# Redesigning an antibody Fv against an LprI-like domain protein

The target was the lysozyme inhibitor LprI-like N-terminal domain-containing protein from Celeribacter ethanolicus.

Target sequence: MSLAVLGSPVLAQEAEVDCANAMTQMDMNICAGRDYRAADEDLNLAYQNAIAVAKEWDLGLSEDLRGAEDTLREAQRAWLPYRDKVCEATGFLVRGGSMEPMIVARCLETVTRRRTEDIRAVYEMN

Starting Fv, numbered sequentially along each chain: VH: EVQLVESGGGLVQPGGSLRLSCAASEIDLRYKSLRWVRQAPGKGLEWVSDISKVSKISYADSVKGRFSISRDNSKNTMYLQMSDLRAEDTAVYYCARESSGGFGAMDVWGQGTTVTVSS VL: DIQMTQSPASLSASVGDRVTISCQASQDIVHFFNWYQHKPGRAPKLLIFDADYLETGVPSRFSGSGSGTHFTLTISSLQPEDIATYYCLQNLKLPVTFGGGTKVEIK

Here is the predicted structure of the unmutated complex.
């Protein structure tokens, strides 16, 4: 029901949205943002592990062949603006409508989960 | 040039309210992550609140339940609604933009607006 | 919460001196780490992101190093315009946390 009735700030708070039964576009937008945050947290964990693995690979290489950690860092820095722009572009399908935040957040979630899978495939092999 | 300009600061009594604004130029806020950071007199920088590129909102524990962040895309402006203000909320408040390629580093900052909570 | 311990709290040096500032994180933050410069009456300014990448337009006398829990900012030849307070920041986990700052002054 209305979040403002309970003495909370007039603005909505995400903690009270039941995402299994989200019915309004505002609630669906909130839930999509929540799911993207979870995907982002998962990526950060996979990336932290991948950096540790890349550091170990570099320790096993002669100095003139090193670069695994730096190359992974460069790849991630390049990927971040790609993620943002591809999903901003996807949002233009519904530009200006109430669905736009949800469409962008679902794109961000999908692209982020794919990045996590790609990282794990390389750095969590064995 | 991307610019952020804060406004709405002032003197307020304990328990009072203020609304801060962060107006942006040459950047569309619709898909940008933005932050409020404050600095109390004689203290360091402290994170206050975020609104993400997908409008996901987070608050520091010290302000939860009292402060509300929002964004109005039609005015290209972020807001911080402050309620139940306390002496410890006295600070210069900055808004800042998160960089896409910098792992969330704050690459553009406003000049700040001063909030003084005094009886 | 991740605590960022910055040292020294203040320092004085002569123009041309090499200055080093340290920051210690309470847990491994890999390289989710930034340095900011803050001059009185001005907006904070990003100097270094990702632990050791120099932000566009920042003079090359600034450099960052470190990974994991220990990080440094170095000014290779201190200039008068470098008078400021310098803050480190971790951006791995909420709440985002800053170090306590290092005030740099010219003798």
């Amino acid at each position: 029901m209305s979040l403002a009735v309970l003495g909370s700030p007039v603005l909505a708070q995400e903690a009270e949205v039941d995402c299994a039964n989200a019915m309004t576009q505002m609630d669906m937008n909130i839930c999509a943002g929540r799911d993207y945050r979870a995907a982002d947290e998962d990526l950060n964990l996979a990336y932290q592990n991948a950096i540790a693995v890349a550091k170990e690979w570099d320790l096993g290489l002669s100095e003139d062949l090193r670069g695994a950690e730096d190359t992974l860092r460069e790849a991630q820095r390049a990927w971040l603006p790609y993620r943002d722009k591809v999903c901003e572009a996807t949002g233009f399908l519904v530009r200006g409508g109430s669905m736009e935040p949800m469409i962008v957040a679902r794109c961000l979630e999908t692209v982020t989960r794919r990045r996590t899978e790609d990282i794990r495939a390389v750095y969590e092999m064995n | 040039e991307v610019q952020l300009v804060e406004s709405g600061g002032g003197l307020v009594q304990p328990g009072g309210s203020l609304r801060l604004s962060c107006a942006a130029s040459e950047i569309d806020l619709r898909y940008k992550s933005l932050r409020w950071v404050r600095q109390a007199p004689g203290k360091g920088l402290e994170w206050v609140s975020d609104i993400s590129k997908v409008s996901k909102i987070s608050y520091a524990d010290s302000v939860k339940g009292r402060f509300s962040i929002s964004r109005d895309n039609s005015k290209n402006t972020m807001y911080l609604q402050m309620s139940d203000l306390r002496a410890e909320d006295t600070a210069v408040y900055y808004c800042a933009r998160e960089s896409s390629g910098g792992f969330g580093a704050m690459d553009v900052w406003g000049q700040g607006t001063t909030v003084t909570v005094s009886s | 919460d991740i605590q960022m311990t910055q040292s020294p709290a203040s320092l004085s040096a002569s123009v041309g001196d090499r200055v080093t500032i340290s920051c210690q994180a309470s847990q491994d933050i890999v390289h989710f780490f930034n340095w900011y410069q803050h001059k009185p009456g001005r907006a904070p300014k990003l100097l270094i992101f990702d632990a050791d990448y120099l932000e566009t337009g920042v003079p090359s006398r600034f450099s960052g190093s470190g990974s994991g829990t220990h990080f440094t900012l170095t000014i290779s030849s201190l200039q008068p315009e470098d008078i400021a307070t310098y803050y480190c920041l971790q951006n791995l986990k909420l709440p985002v946390t800053f170090g306590g700052g290092t005030k740099v002054e010219i003798k």

All structures and binding effects described here were computed, and none was measured.

## Trial 1: light F33L

Once light F33L was made, the predicted interaction with the target stayed about as strong as in the starting design. Neither phenylalanine nor leucine made steady contact with the target from this CDR-L1 position. Elsewhere, heavy S100 lost its hydrogen bond to target D84, and heavy F103 came away from target Q76, at no evident cost. The starting design remained the running best.

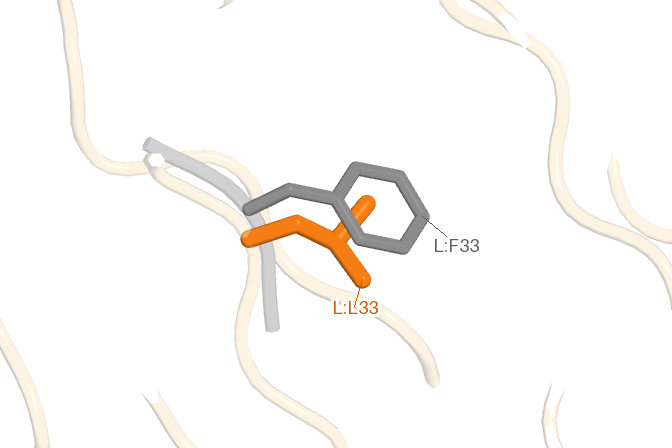
Light F33L, with the old side chain in gray and the new in orange; target residues, blue in these close-ups, are too distant to appear. Throughout, dashed lines are the polar contacts of just the one model drawn; the text follows the consensus of the predictions, so the two can differ.

## Trial 2: light D52Q

Predicted binding deteriorated sharply after light D52Q. The aspartate, in CDR-L2, had formed a salt bridge with R73 on a target helix. Glutamine can still hydrogen-bond, but it is longer and uncharged, and the variant could not be placed reliably on the target. Either the lost charge or the added length could have been responsible. The change was dropped.

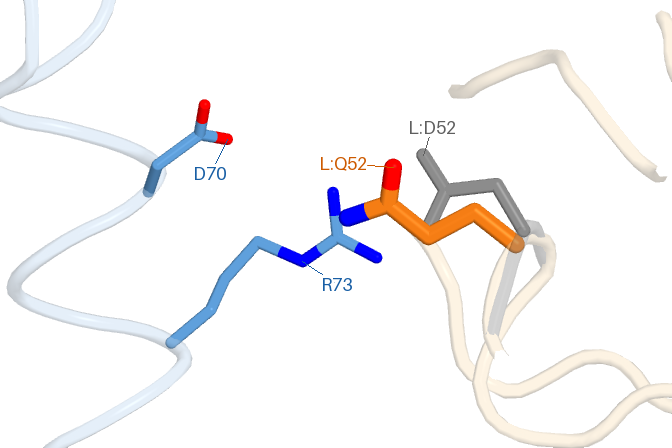
Light D52Q laid onto the earlier design's pose, beside target D70 and R73.

## Trial 3: heavy Y31V

For the heavy Y31V variant, expected binding was weaker than the running best's. This CDR-H1 tyrosine had lain against target E88, E100 and V104 and hydrogen-bonded to E100. Valine, short and without a polar tip, only grazed E88 and V104.

The Fv shifted, and although light D52 gained a salt bridge to target R77, heavy K53 and S100 lost contacts with target D84. The pocket seemed to need more reach than valine offered, and the tyrosine stayed.

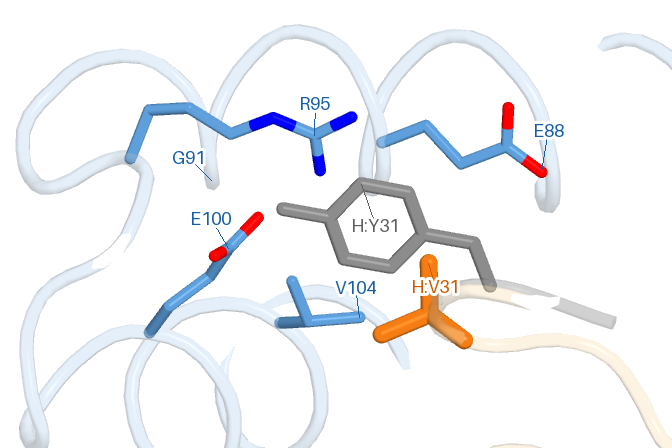
Heavy Y31V among target E88, R95, E100 and V104.

## Trial 4: light D52N

With light D52N in place, the modelled interaction was badly undermined. The salt bridge to target R73 was no longer possible, and no dependable pose emerged. Asparagine is nearly the size and shape of aspartate, so this was a cleaner comparison than glutamine. Together, the two amides pointed to the negative charge as the important feature, and the aspartate was retained.

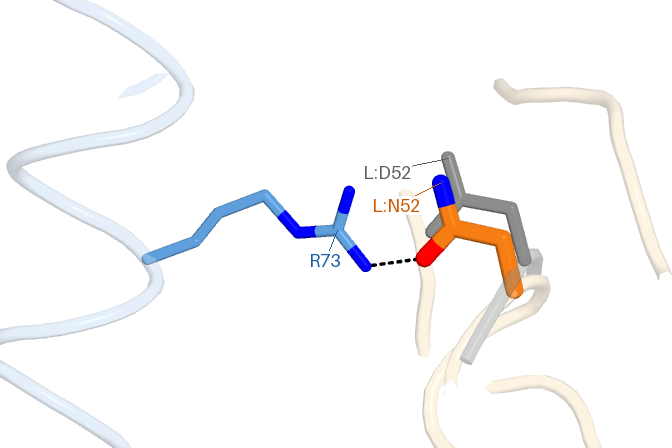
Light D52N next to target R73.

## Trial 5: heavy Y31H

Computed binding fell after heavy Y31H. Histidine kept a hydrogen bond to target E100 and still rested on E100 and V104, but no longer packed against E88. Heavy S100 also lost its bond to target D84, though that had been tolerated in trial 1. Taken with the valine result, this suggested that the site valued tyrosine's larger ring and longer reach, and that a hydrogen bond alone was insufficient. The running best was unchanged.

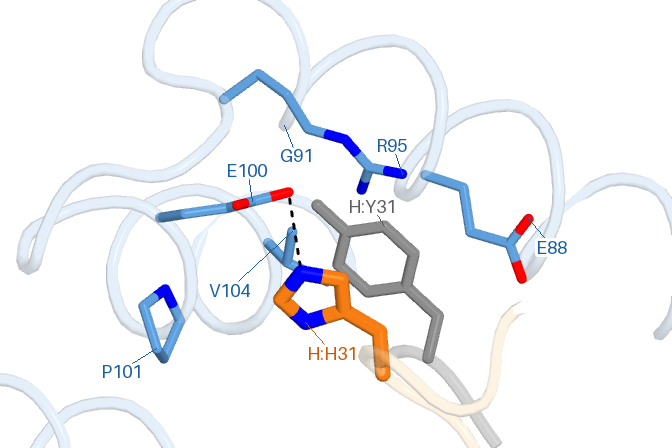
Heavy Y31H with target E88, E100, P101 and V104.

## Trial 6: heavy G101S+F103G

The heavy G101S+F103G variant was expected to bind far more weakly than the running best. In CDR-H3, G101 had brushed target R77 and P81, while F103 had packed along a helix at Q76, R77 and L80. The variant had no trustworthy pose. Removing the ring would give up that packing, and serine could have crowded or stiffened the loop, but the two effects could not be separated. Neither change was kept.

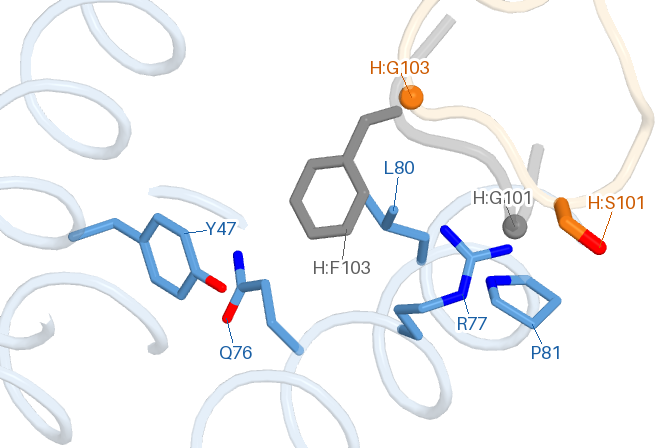
Heavy G101S+F103G against target Y47, Q76, R77, L80 and P81.

## Trial 7: heavy F103W + light D52Q

Once heavy F103W and light D52Q were combined, the predicted interaction was greatly weakened. The pair enlarged the ring facing target Q76, R77 and L80 and removed the charge facing R73, and the placement of the Fv became uncertain. Light D52Q had produced a similarly large loss alone, so the trial said little about tryptophan. Both changes were set aside.

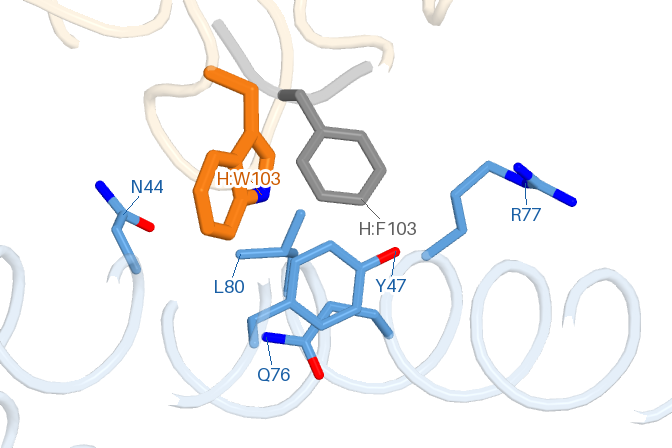
Heavy F103W laid onto the earlier design's pose, near target Y47, Q76, R77 and L80.

## Trial 8: heavy K53T

Modelled binding declined after heavy K53T. This CDR-H2 lysine had packed against target D84 and L108 and formed a salt bridge with D84, despite the positive R83 nearby. Threonine has neither the charge nor the long aliphatic stem, and either loss might have mattered. With no reliable pose for the variant, I could not say which. The lysine stayed.

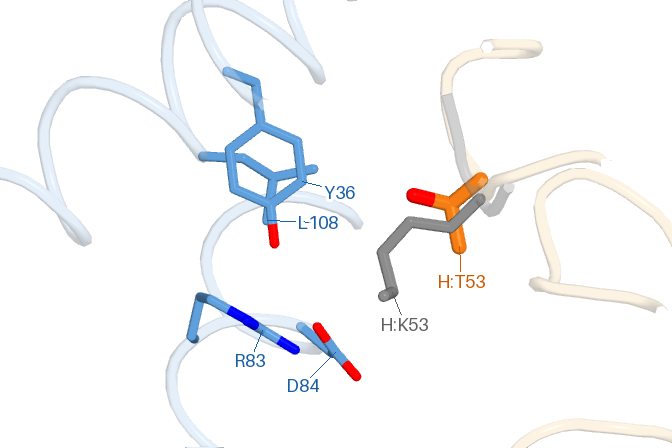
Heavy K53T laid onto the earlier design's pose, with target Y36, R83, D84 and L108.

## Trial 9: heavy K32Y+F103Y

For heavy K32Y+F103Y, expected binding was well below the running best's. K32, in CDR-H1, had paired with target E88 while lying close to the like-charged K85. The variant removed that charge and added a hydroxyl to the ring facing target Q76, R77 and L80. No convincing pose was found, and the loss could not be assigned to either change. Both were discarded.

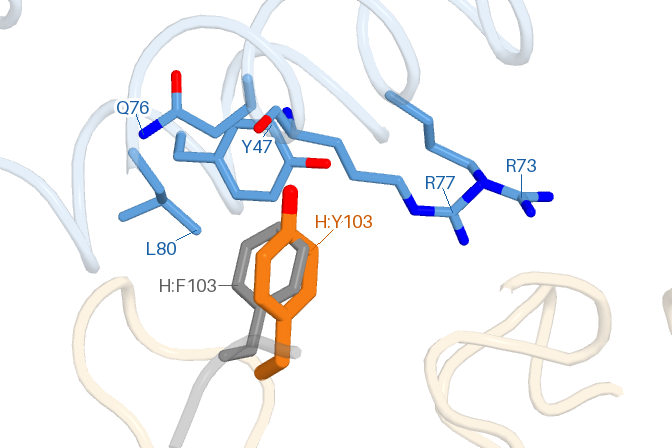
Heavy F103Y near target Y47, R73, Q76, R77 and L80.

## Trial 10: heavy K56F + light F33L

Once heavy K56F and light F33L were made, the predicted interaction was greatly strengthened. The CDR-H2 lysine had formed a salt bridge with target E14, but it had also pressed a positive charge against R37. Phenylalanine gave up the bridge and packed on R37, a sensible pairing, since an aromatic face can lie against arginine without repulsion.

The pose adjusted: heavy Y31 reached target P101, light D52 added a salt bridge to R77, and heavy K53 stopped packing on D84. Light L33 still had no steady contact and had been neutral alone, so K56F was the likely source of the gain. This became the running best, with both changes carried forward.

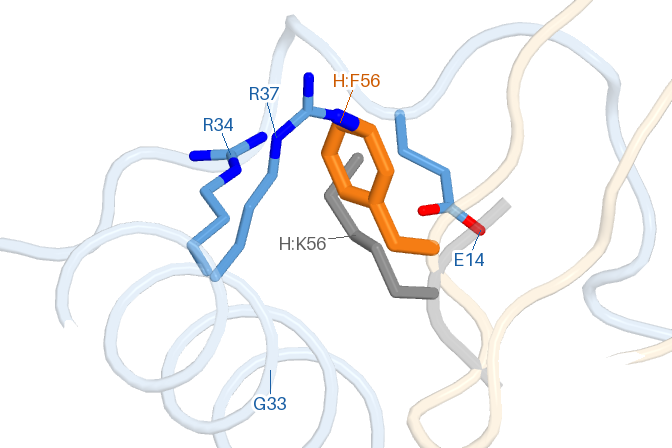
Heavy K56F beside target E14, G33, R34 and R37.

## Trial 11: light L94H

Predicted binding deteriorated after light L94H. Leucine and histidine alike made only glancing contact with target R37 from CDR-L3, so the local contacts did not explain the result. The Fv moved, however: heavy F56 gained target R34, while heavy Y31 left P101 and heavy K32 lost its salt bridge to E88. The cost may have been indirect, and the leucine was kept.

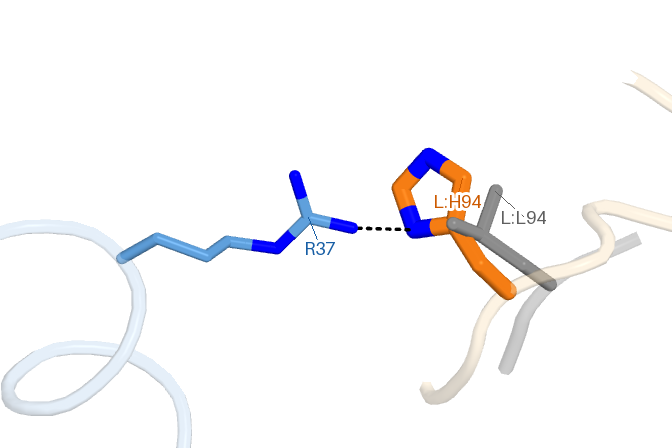
Light L94H near target R37.

## Trial 12: heavy F103Y + light H31W

The variant with heavy F103Y and light H31W was expected to bind much more weakly than the running best. Heavy Y103 hydrogen-bonded to target Q76 and still touched L80, but no longer packed on Q76 or R77. In CDR-L1, light H31 had been hydrogen-bonding to target E69 and resting on R73; tryptophan packed on both but lost the bond.

Heavy Y31 gained a hydrogen bond to target R95 and light F32 reached N44, but the salt bridges from heavy K32 and K53 disappeared. The larger rings may have unsettled the wider interface, though neither was tested alone. Neither was adopted.

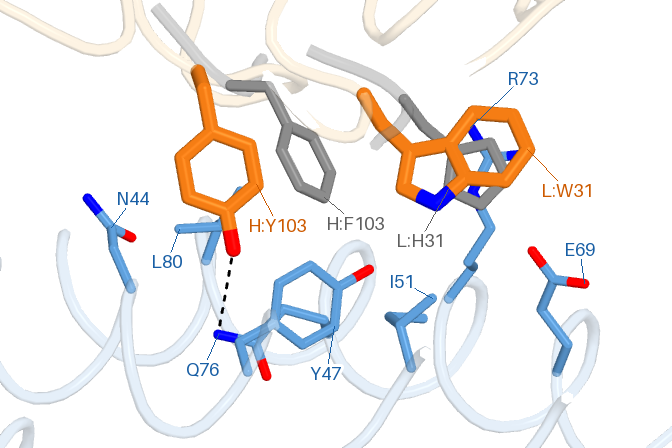
Heavy F103Y and light H31W with target Y47, E69, R73, Q76 and L80.

## Trial 13: heavy R30Y+F103V

With heavy R30Y+F103V, the modelled interaction was severely undermined. Locally, the CDR-H1 change looked attractive: arginine had sat near the like-charged R95 in a target loop, whereas tyrosine packed on R95 and E100 and hydrogen-bonded to E100. Valine at heavy 103, however, kept L80 and lost Q76 and R77.

The pose shifted, trading several contacts and breaking the bridge from heavy K32 to target E88. I suspected the missing ring, but the paired changes left that unproven. The running best stood.

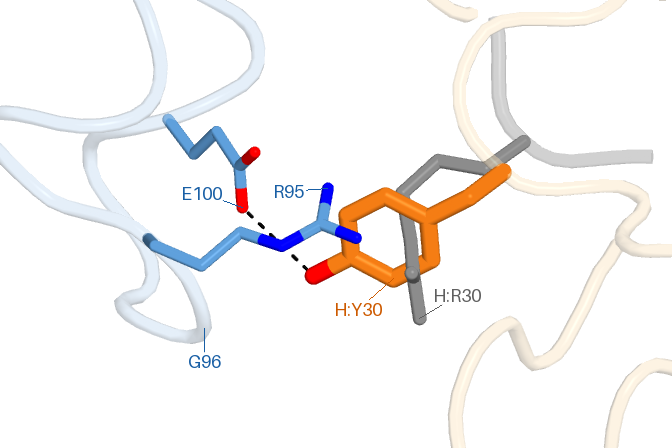
Heavy R30Y beside target R95, G96 and E100.

## Trial 14: heavy S52D

Computed binding improved after heavy S52D. The CDR-H2 serine had made no steady contact, whereas aspartate formed a salt bridge with target R37. Heavy V54 also settled onto R37, and heavy Y31 packed on E88.

The bridges from heavy K53 to target D84 and from light D52 to R77 were lost, so engaging R37 apparently outweighed them. Heavy K53 still lay against target Y36 and L108, hinting that its length had mattered in trial 8. This variant became the running best.

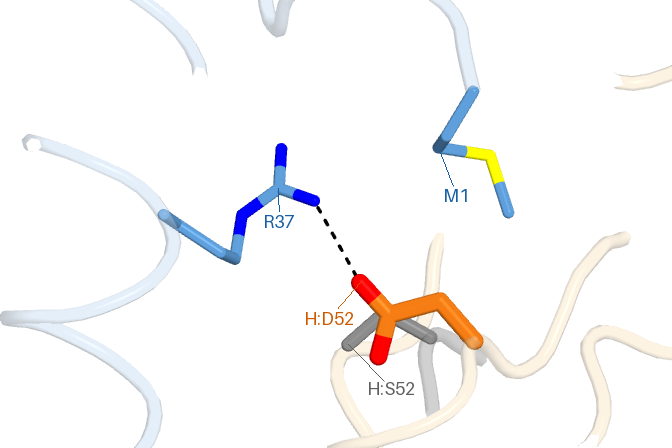
Heavy S52D with target M1 and R37.

## Trial 15: heavy D28N+G101E

For heavy D28N+G101E, expected binding was on par with the running best's. Position 28 in CDR-H1 had no steady contact in either form. Glycine 101 had skimmed target R77, L80, P81 and D84; glutamate packed on P81 and made a backbone hydrogen bond with R77, without forming a salt bridge.

Light F49 gained packing on R77, but light D50 lost its bridge to that arginine, and heavy Y31 and V54 lost P101 and R37, respectively. The gains and losses may have cancelled, and the changes were not kept.

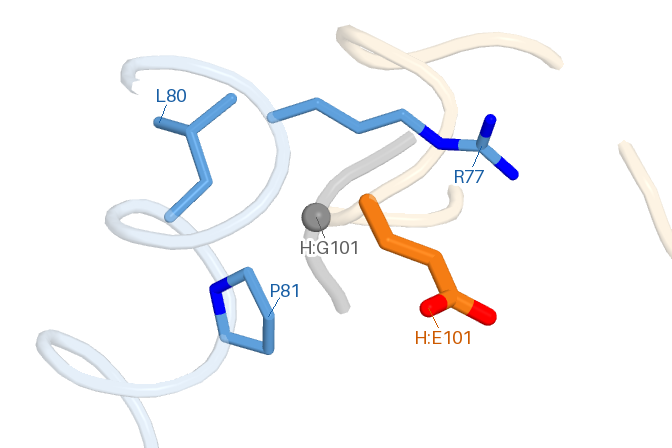
Heavy G101E near target R77, L80 and P81.

## The resulting design

The best design overall came from trial 14 and carried heavy S52D+K56F and light F33L. Its interface was modelled with confidence, and it was predicted to bind far better than the starting Fv.

Final sequence: VH: EVQLVESGGGLVQPGGSLRLSCAASEIDLRYKSLRWVRQAPGKGLEWVSDIDKVSFISYADSVKGRFSISRDNSKNTMYLQMSDLRAEDTAVYYCARESSGGFGAMDVWGQGTTVTVSS VL: DIQMTQSPASLSASVGDRVTISCQASQDIVHFLNWYQHKPGRAPKLLIFDADYLETGVPSRFSGSGSGTHFTLTISSLQPEDIATYYCLQNLKLPVTFGGGTKVEIK

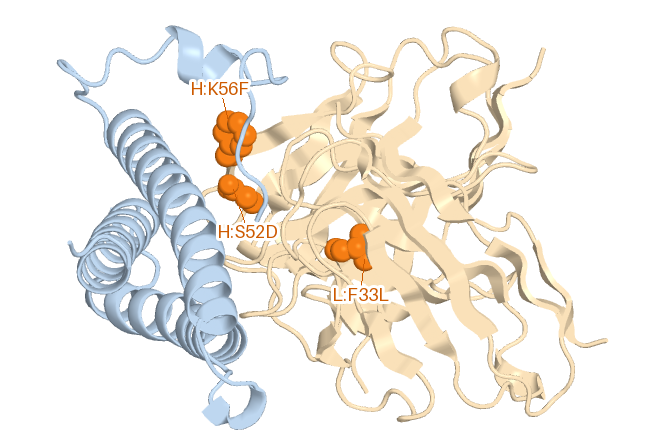
The final complex, with the target in pale blue, the Fv in pale orange and the changed side chains as orange spheres.

## What this target wants from a binder

The predictions favored meeting the target's helical arginines with acids and aromatic rings. Target R37 was best served by aspartate at heavy 52 and phenylalanine at heavy 56, with heavy V54 packed alongside. Target R73 called for a negative charge at light 52, accompanied by light D50, which bridged both R73 and R77.

They also favored tyrosine at heavy 31, spanning target E88, E100, P101 and V104, and the long lysine at heavy 53, against Y36 and L108. Phenylalanine at heavy 103 was the safest choice over Q76, R77 and L80, although every replacement came with another change. The same caution applied to keeping heavy K32 opposite E88 and light H31 opposite E69 and R73.

The predictions argued against a positive charge beside target R37, a neutral amide at light 52, smaller side chains at heavy 31 or 53, and histidine at light 94. Extra contacts were a poor guide on their own, because local gains often came with losses elsewhere in the interface.